Biochemist: The target is a DUF2147 domain-containing protein from Alphaproteobacteria, possibly just one domain of it, and the binder is a nanobody.

Target sequence: MTASAAATDVFGVWATKDGTGHVEIAPCGQSACGTVIWGEPGSGAPTDEKNPDPALRSRQIIGLRILGNFTRSPSGWVNGRIYDPKSGNTYRSEMAAQANGALHVKGCIAPMLCRTEVWRRVR

Starting nanobody: EVQLVESGGGLVQAGGSLRLSCAASGSISRYVRVGWYRQAPGKQRVVVASIGSFGDINYSNSVKGRFTISRDNAKNTVYLQMNSLKPEDTAVYYCWLRDWDGEDYWGQGTQVTVSS

Co-folded model of the target and the binder:
Amino acid sequence: MTASAAATDVFGVWATKDGTGHVEIAPCGQSACGTVIWGEPGSGAPTDEKNPDPALRSRQIIGLRILGNFTRSPSGWVNGRIYDPKSGNTYRSEMAAQANGALHVKGCIAPMLCRTEVWRRVR
Amino acid sequence: EVQLVESGGGLVQAGGSLRLSCAASGSISRYVRVGWYRQAPGKQRVVVASIGSFGDINYSNSVKGRFTISRDNAKNTVYLQMNSLKPEDTAVYYCWLRDWDGEDYWGQGTQVTVSS
Repeated sequence: MTASAAATDVFGVWATKDGTGHVEIAPCGQSACGTVIWGEPGSGAPTDEKNPDPALRSRQIIGLRILGNFTRSPSGWVNGRIYDPKSGNTYRSEMAAQANGALHVKGCIAPMLCRTEVWRRVR
Repeated sequence: EVQLVESGGGLVQAGGSLRLSCAASGSISRYVRVGWYRQAPGKQRVVVASIGSFGDINYSNSVKGRFTISRDNAKNTVYLQMNSLKPEDTAVYYCWLRDWDGEDYWGQGTQVTVSS
């Protein structure tokens, strides 16, 4: 397989772990990028108010790119970034589609300090 | 829960320098962002400087070029070198950590007073 099926399986619209946000993942240059396209009304602030940079706190969360800078690999997409506007934190990220149709989105702050979320395909 | 103790505050004349230290009771490498906030009399607590999990550093515009944040993970200590101090830098300075879940932890604060 010269083009990894797992790499192409990450594209589409995904519901986040708690179901309160939808993220569209699409190609962006040689990387994959994820943009928030929907948030459940009342599930959080509409602006990026937790951002550590005060100059960015007024930007809208819907339309915000939160996944990017990935490198393609045989195991999926690695060495990327994920921004979580609910906490204001950025993590080093990997993502990989699973055989059961789920998306595993891993975030790390150190090599041995990582968490993986399971996102479910919307479309 | 982690305890944070600031030191190095005091009275200094404008143009002078101070170095703040924050000793943490536990490993600061477990936190996604560490830094310093300050609160002037009658004002809200605002960010001064912070270091994120990629080593990315943010400074408020009012301190850029004058203050330098650093950390020593082996000593569980965060530092703030404050140069070219101005009277408007007078505030209580708080050490701050943010965990993975976005929860904030604060020290008791150290007073910095810059006289003209």

How does it sit?

Structural biologist: The structures and binding effects are all predictions and may be mistaken. Numbering runs sequentially along each chain, with no antibody scheme.

The nanobody lies against the target's strands. In CDR3, W100 nestles among target Y91, I109, L113, R115 and their neighbours, its backbone hydrogen-bonding to N89 and Y91. Binder D99 also bonds to target N89, D101 forms a salt bridge with target R115, and R98 reaches the backbone of target K50 and S87. In CDR2, F54 rests against target R81 and T90 through R92. Binder V32 and S53 meet target I109, while R33 and framework V47 touch target P52 and P54, respectively. Each variant is compared with the incumbent, the best design so far.

Biochemist: Is binding lost with N58D+D99S?

Structural biologist: Yes, predicted binding declines. In CDR2, position 58 gives up a faint contact with target P52 and D53, perhaps because aspartate is repelled by D53. S99 keeps the backbone bond to target N89, but binder R33 slips off target P52. The starting design stays.

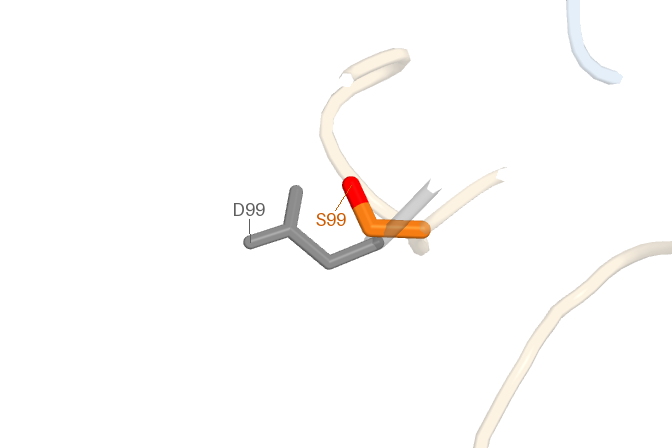
Close-up of D99S, with the old side chain gray and the new one orange; target residues, otherwise blue, are too distant to be drawn. Here and below, any dashes link polar atoms that lie close in one sampled model; only those that persist from model to model count as bonds in the text.

Biochemist: How is the thermodynamic favourability of binding affected by Y31N+W100L?

Structural biologist: It is predicted to fall sharply, with no reliable placement for the nanobody. Y31 in CDR1 only grazes target I109, whereas W100 covers a broad patch. Leucine may fill that space poorly, though the swaps can't be separated.

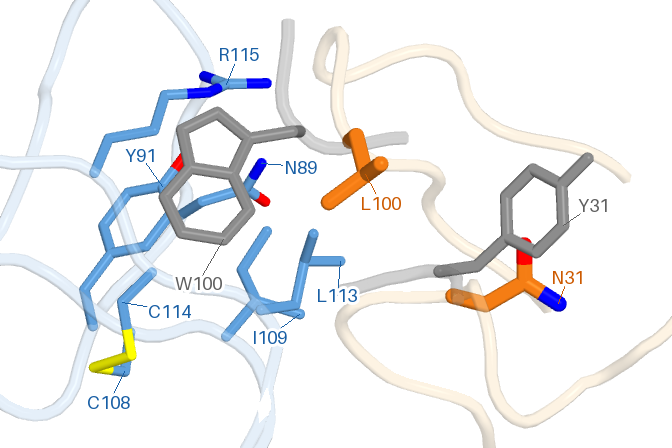
Y31N+W100L, with target N89, Y91, I109, L113 and R115.

Biochemist: Describe the binding consequence of Y31D+W100Y.

Structural biologist: Decline, and a large one in the prediction. The binding arrangement is again uncertain. Tyrosine keeps a ring at 100, but that isn't enough alongside a new charge at 31, near the target's hydrophobic I109.

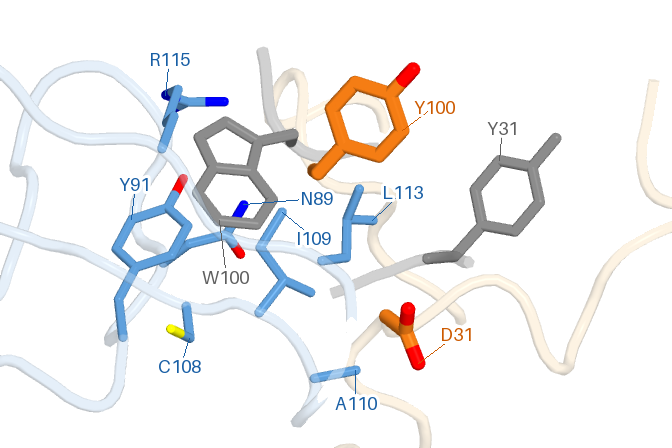
Y31D+W100Y, with target Y91, I109, L113 and R115.

Biochemist: Does R30I+R33Q cost binding?

Structural biologist: No, the prediction is a gain. Both swaps are in CDR1. I30, like the arginine, only brushes target I109 and L113. Q33 trades contact with target P52 for hydrogen bonds to N89 and the G88 backbone, which suit its amide. Shedding positive charge near this basic surface may also help. The pair becomes the incumbent.

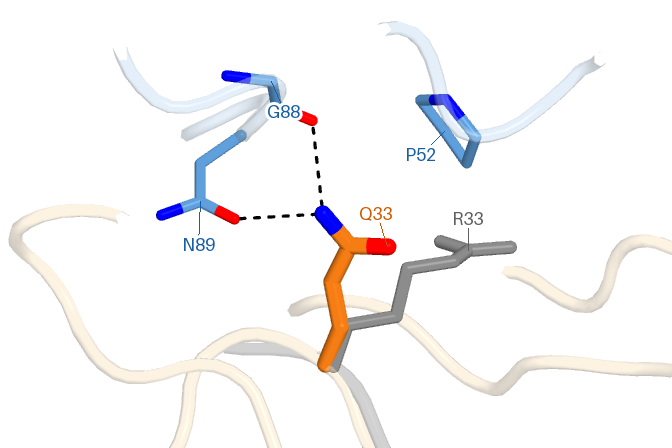
R33Q, with target P52, G88 and N89.

Biochemist: What does F54E+R98Q do to the favourability of binding?

Structural biologist: It drops steeply in the model, leaving no trustworthy arrangement. In the incumbent, F54 lies against target R92, C108, I109 and A110. R98 bonds to the backbone of target K50 and S87 despite the nearby charge of K50. Losing either the ring or arginine's long reach could matter.

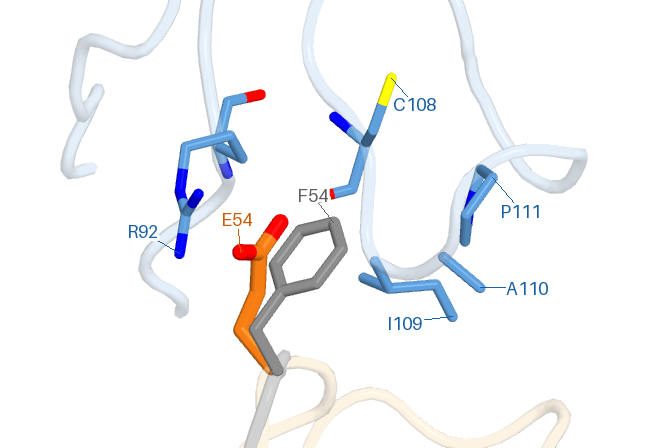
F54E, laid onto the earlier design's pose, with target R92, C108, I109 and A110.

Biochemist: A verdict on F54Y+R98L?

Structural biologist: Decline, predicted to be severe, with the nanobody's position unresolved. Tyrosine adds only a hydroxyl at 54, while leucine cannot make the side-chain hydrogen bonds of R98. I suspect the latter, but can't isolate it.

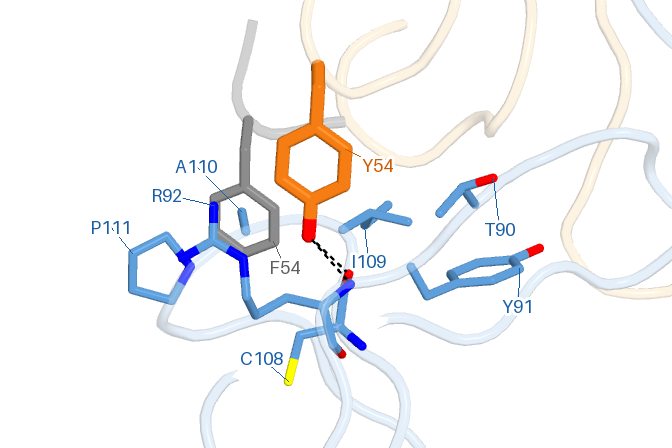
F54Y, with target Y91, R92, I109 and A110.

Biochemist: Is binding lost with W100L+G102S?

Structural biologist: Yes, predicted binding falls heavily, and no convincing complex emerges. Besides shrinking the side chain at 100, this replaces a CDR3 glycine whose backbone bonds to target K50. Glycine may allow a loop shape that serine resists.

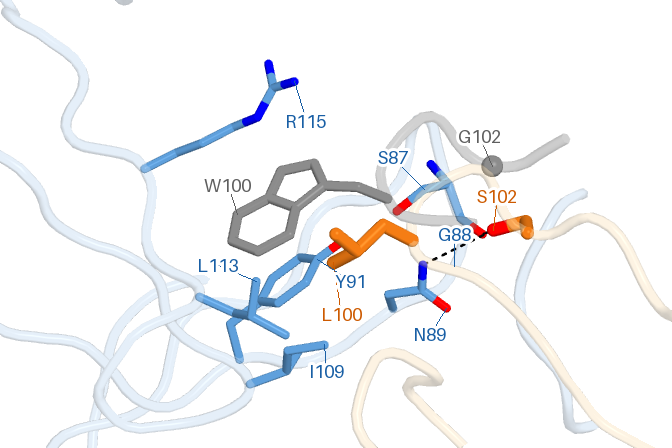
W100L+G102S, with target S87, N89, Y91, I109 and R115.

Biochemist: How does W100M+G102L affect favourability?

Structural biologist: It goes far down in the prediction, again without a dependable placement. Methionine is hydrophobic and flexible but smaller than tryptophan, and leucine adds bulk where the loop approaches target K50. Either could be responsible.

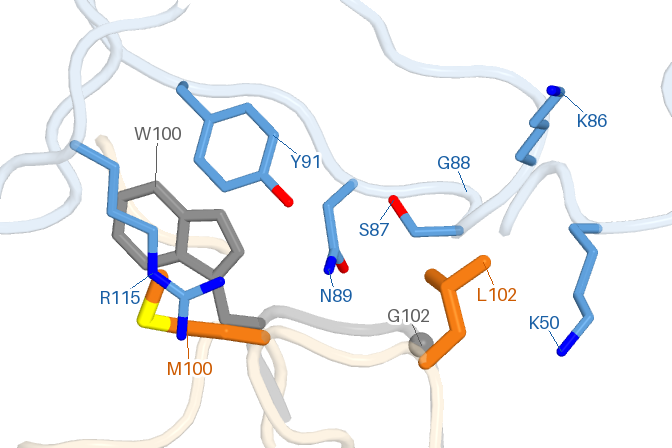
W100M+G102L, laid onto the earlier design's pose, with target K50, S87, N89, Y91 and R115.

Biochemist: And F54Y+G102L?

Structural biologist: Decline, a large predicted one, with no clear binding arrangement. W100 and R98 are intact here, so suspicion grows around replacing G102. Still, F54Y also features in another steep drop and may contribute.

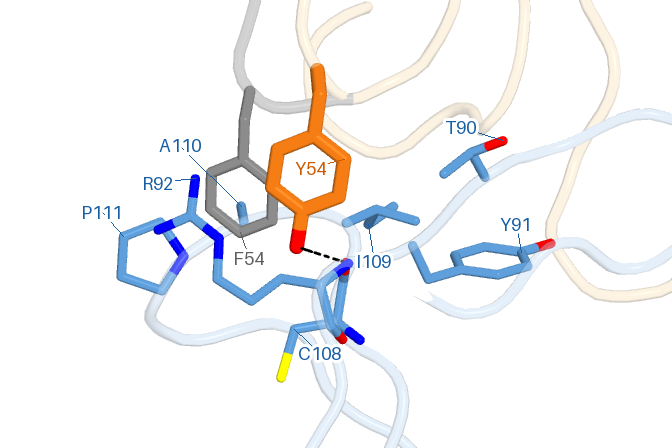
F54Y, with target T90, Y91, R92 and I109.

Biochemist: Does binding suffer with S53I+D56Q?

Structural biologist: Yes, it is predicted to weaken. In CDR2, isoleucine keeps contact with target I109 and adds Y91, but lacks the hydroxyl that bonds S53 to the target's T90 backbone. Q56 loses the aspartate's marginal contact with target R81. The extra hydrophobic contact apparently doesn't repay the polar losses.

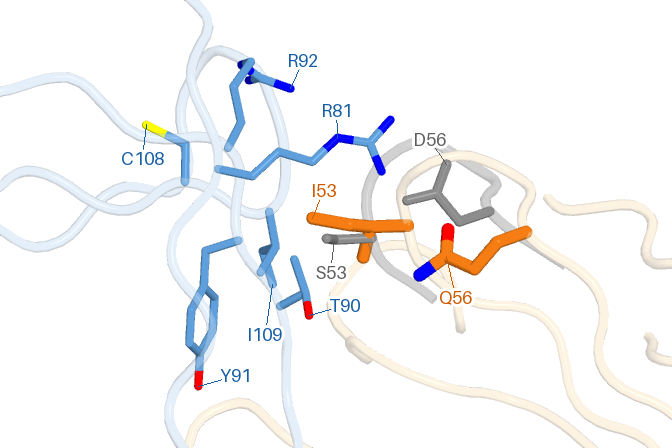
S53I+D56Q, with target R81, T90, Y91 and I109.

Biochemist: How is favourability affected by F54E+D56S?

Structural biologist: It is essentially unaffected in the model, so the incumbent stays. E54 forms salt bridges with target R81 and R92, perhaps offsetting the lost hydrophobic contacts. S56 makes no lasting contact, and binder W100 loses its backbone bond to target N89. Since glutamate can be tolerated here, R98Q looks the likelier cause of the F54E+R98Q drop.

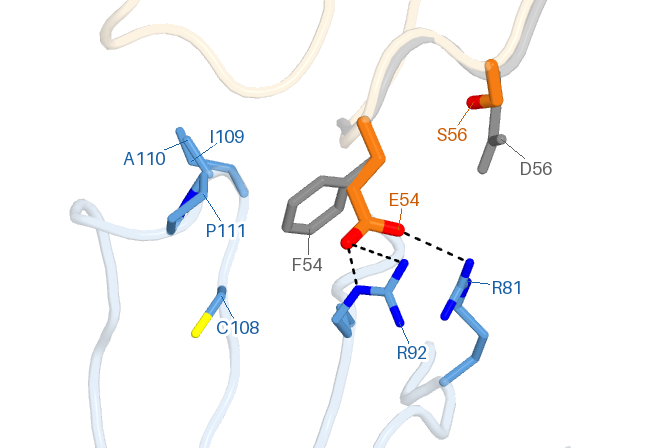
F54E+D56S, with target R81, R92 and I109.

Biochemist: Sum up S29I+Y31F.

Structural biologist: Decline, as predicted. In CDR1, S29 skims target I109 and L113, and Y31 skims I109; neither replacement stays in touch. Such slight contacts don't really explain the result.

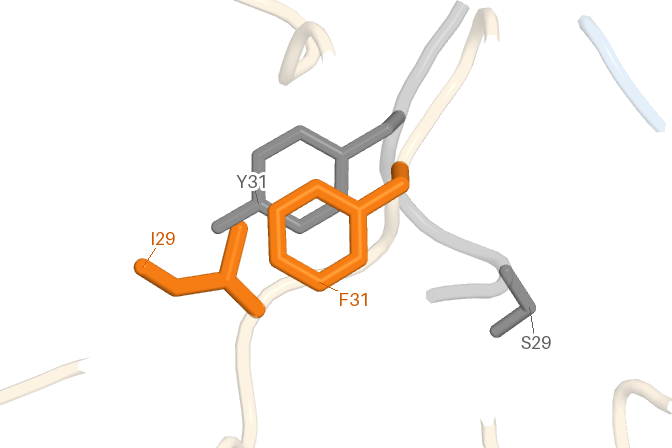
S29I+Y31F, with the old binder laid onto the new pose and no target residue near enough to be drawn.

Biochemist: Is binding lost with I30T+F54R?

Structural biologist: Yes, the computed loss is large. T30 keeps the same glancing contacts with target I109 and L113. R54 gives up the ring's contacts and brings positive charge close to target R81. Repulsion is a plausible cause, particularly as glutamate is tolerated there.

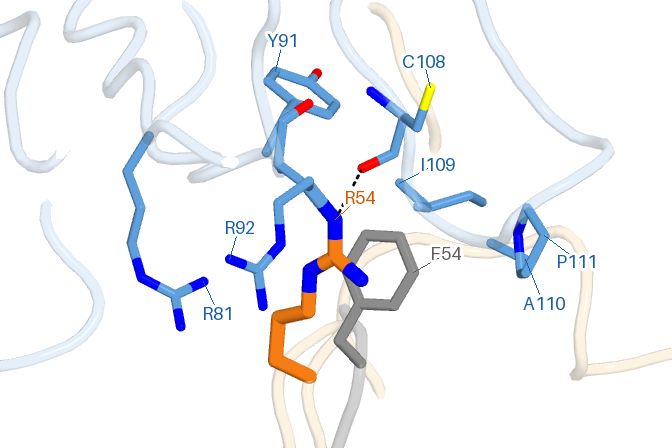
F54R, with target R81, Y91, R92 and I109.

Biochemist: What happens to favourability with D56G+D99Y?

Structural biologist: The prediction goes down sharply. G56 loses touch with target R81. Y99 retains the backbone bond to target N89, but binder D101 loses its salt bridge to target R115. The bulky ring may disturb CDR3, and both swaps remove negative charge from a binder facing arginines.

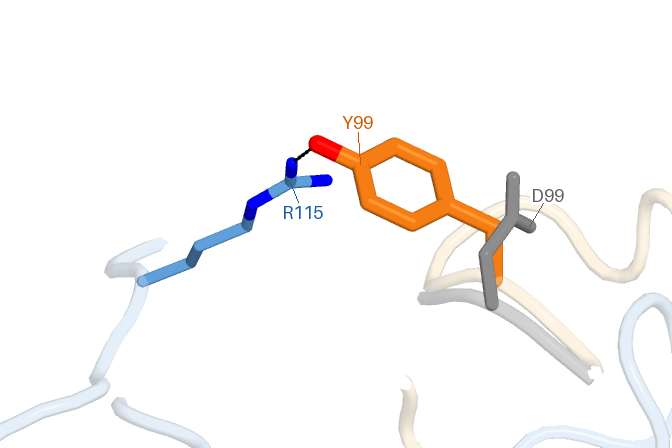
D99Y, with target R115.

Biochemist: Your a verdict on V32W+S53H?

Structural biologist: Decline, modelled as drastic, with no credible placement. V32 fits against target N89, Y91 and I109, and S53 sits by target T90 and I109. Larger rings probably crowd this close-fitting stretch of the strands.

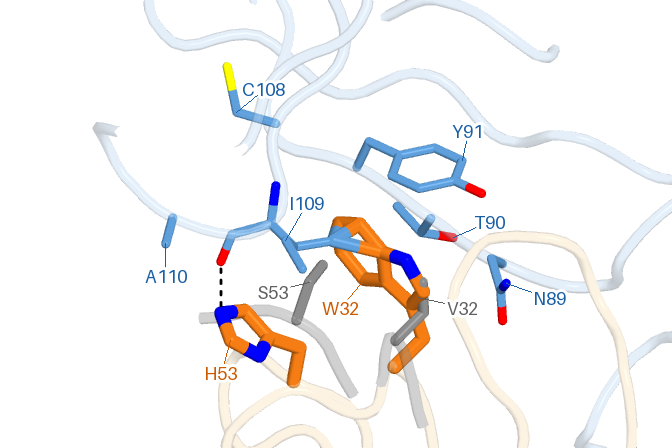
V32W+S53H, with target N89, T90, Y91 and I109.

Biochemist: Is any binding lost with Y31F+F54M?

Structural biologist: No, predicted binding improves. F31 grazes target I109 as tyrosine does. M54 keeps target R92 and exchanges C108, I109 and A110 for R81 and Y91. Its flexible, uncharged chain may suit the arginines' hydrocarbon stems. That makes it the likelier contributor, though it isn't isolated. Both swaps join the incumbent.

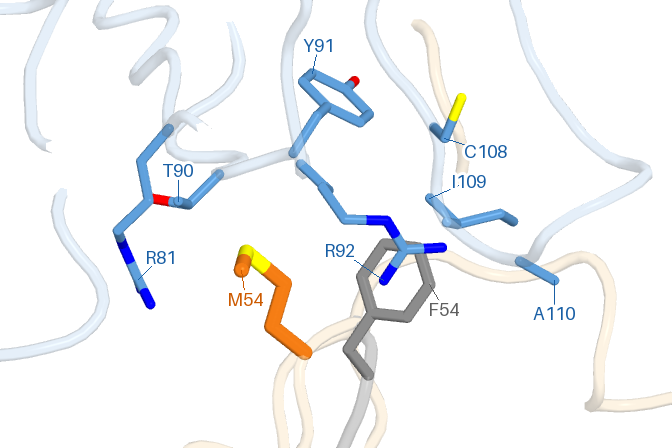
F54M, with target R81, Y91, R92 and I109.

Biochemist: How does favourability respond to S50N+W100M?

Structural biologist: It goes up in the prediction, and both swaps are carried forward. In CDR2, S50 hardly reaches target P52, whereas the longer N50 rests against it and hydrogen-bonds to its backbone. M100 covers less than tryptophan but keeps target Y91, I109 and R115, including the backbone bond to Y91. Binder I30 now settles against target L113, and N58 against target P52 and D53.

So tryptophan is replaceable in this setting, which points to G102L in the W100M+G102L drop. Whether methionine itself helps remains open.

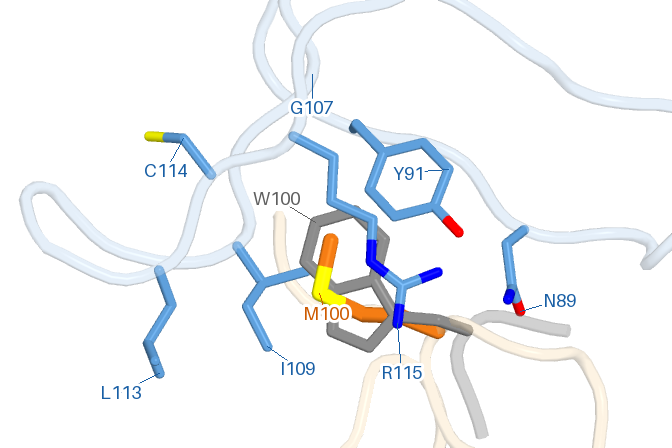
W100M, with target Y91, I109, L113 and R115.

Biochemist: N58D+G102R?

Structural biologist: Decline, predicted to be steep, with the placement in doubt. N58 lies against target P52 and D53, so aspartate would bring like charges together. G102 now just brushes target S87 and N89, and arginine may overfill the space. Both positions feature in earlier declines.

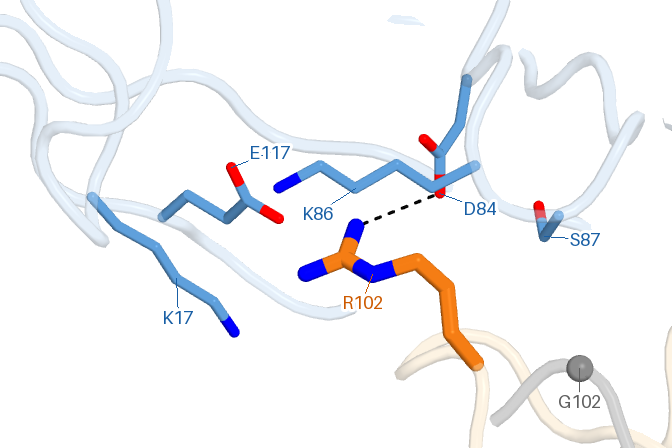
G102R, with target K17, D84, K86, S87 and E117.

Biochemist: Is binding lost with D56P+N58T?

Structural biologist: Yes, predicted binding drops greatly. The incumbent's D56 has a salt bridge with target R81, which proline cannot make, and T58 loses target P52 and D53. Binder N50 also leaves target P52, and V32 leaves target Y91, suggesting that proline may reshape CDR2. New contacts from M54 to target T90 and G102 to target K50 don't compensate.

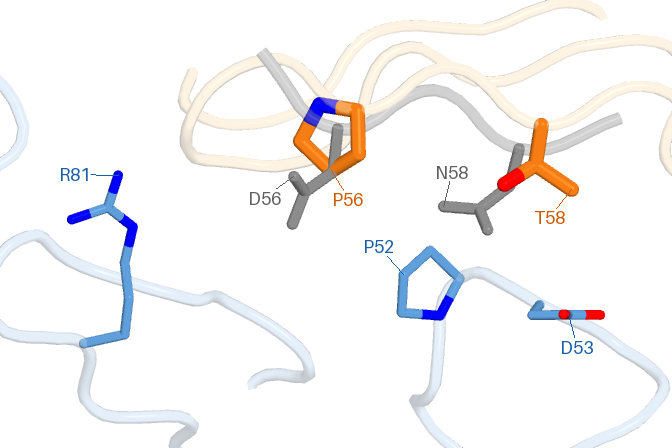
D56P+N58T, with target P52, D53 and R81.

Biochemist: Which design is best overall, and what does this target want?

Structural biologist: The best carries R30I+Y31F+R33Q+S50N+F54M+W100M. Its predicted binding is far better than the start's, and its interface is modelled with confidence.

Final nanobody: EVQLVESGGGLVQAGGSLRLSCAASGSISIFVQVGWYRQAPGKQRVVVANIGSMGDINYSNSVKGRFTISRDNAKNTVYLQMNSLKPEDTAVYYCWLRDMDGEDYWGQGTQVTVSS

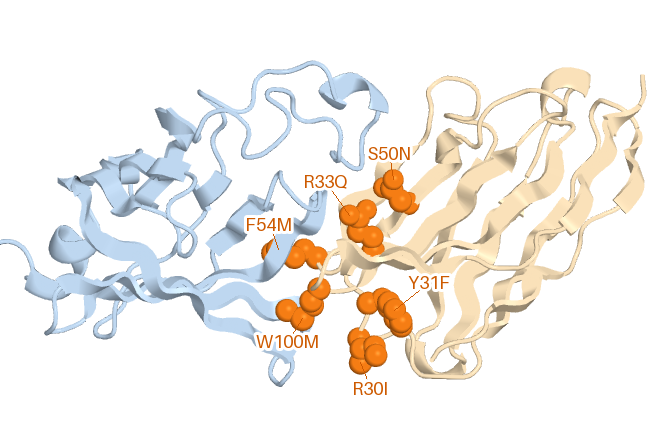
The final complex, with the target pale blue, the binder pale orange and side chains that differ from the start as orange spheres.

Structural biologist: The predictions favor hydrophobic side chains of suitable size over the target's strands: binder V32 and M100 against Y91 and I109, I30 against L113, and M54 along R81 and R92. They favor neutral hydrogen-bonding groups alongside: binder Q33 at target G88 and N89, S53 at T90, and N50 at P52, with N58 resting nearby. Binder D56 and D101 supply acids for target R81 and R115. The backbone at binder 99 and 100 bonds to target N89 and Y91, and R98 reaches target S87.

Because the swaps come in pairs, the warnings are inferences. The predictions favor keeping R98 and G102, and avoiding positive charge at 54, an acid at 58, proline at 56, leucine or tyrosine at 100, and bulky rings at 32, 53 or 99.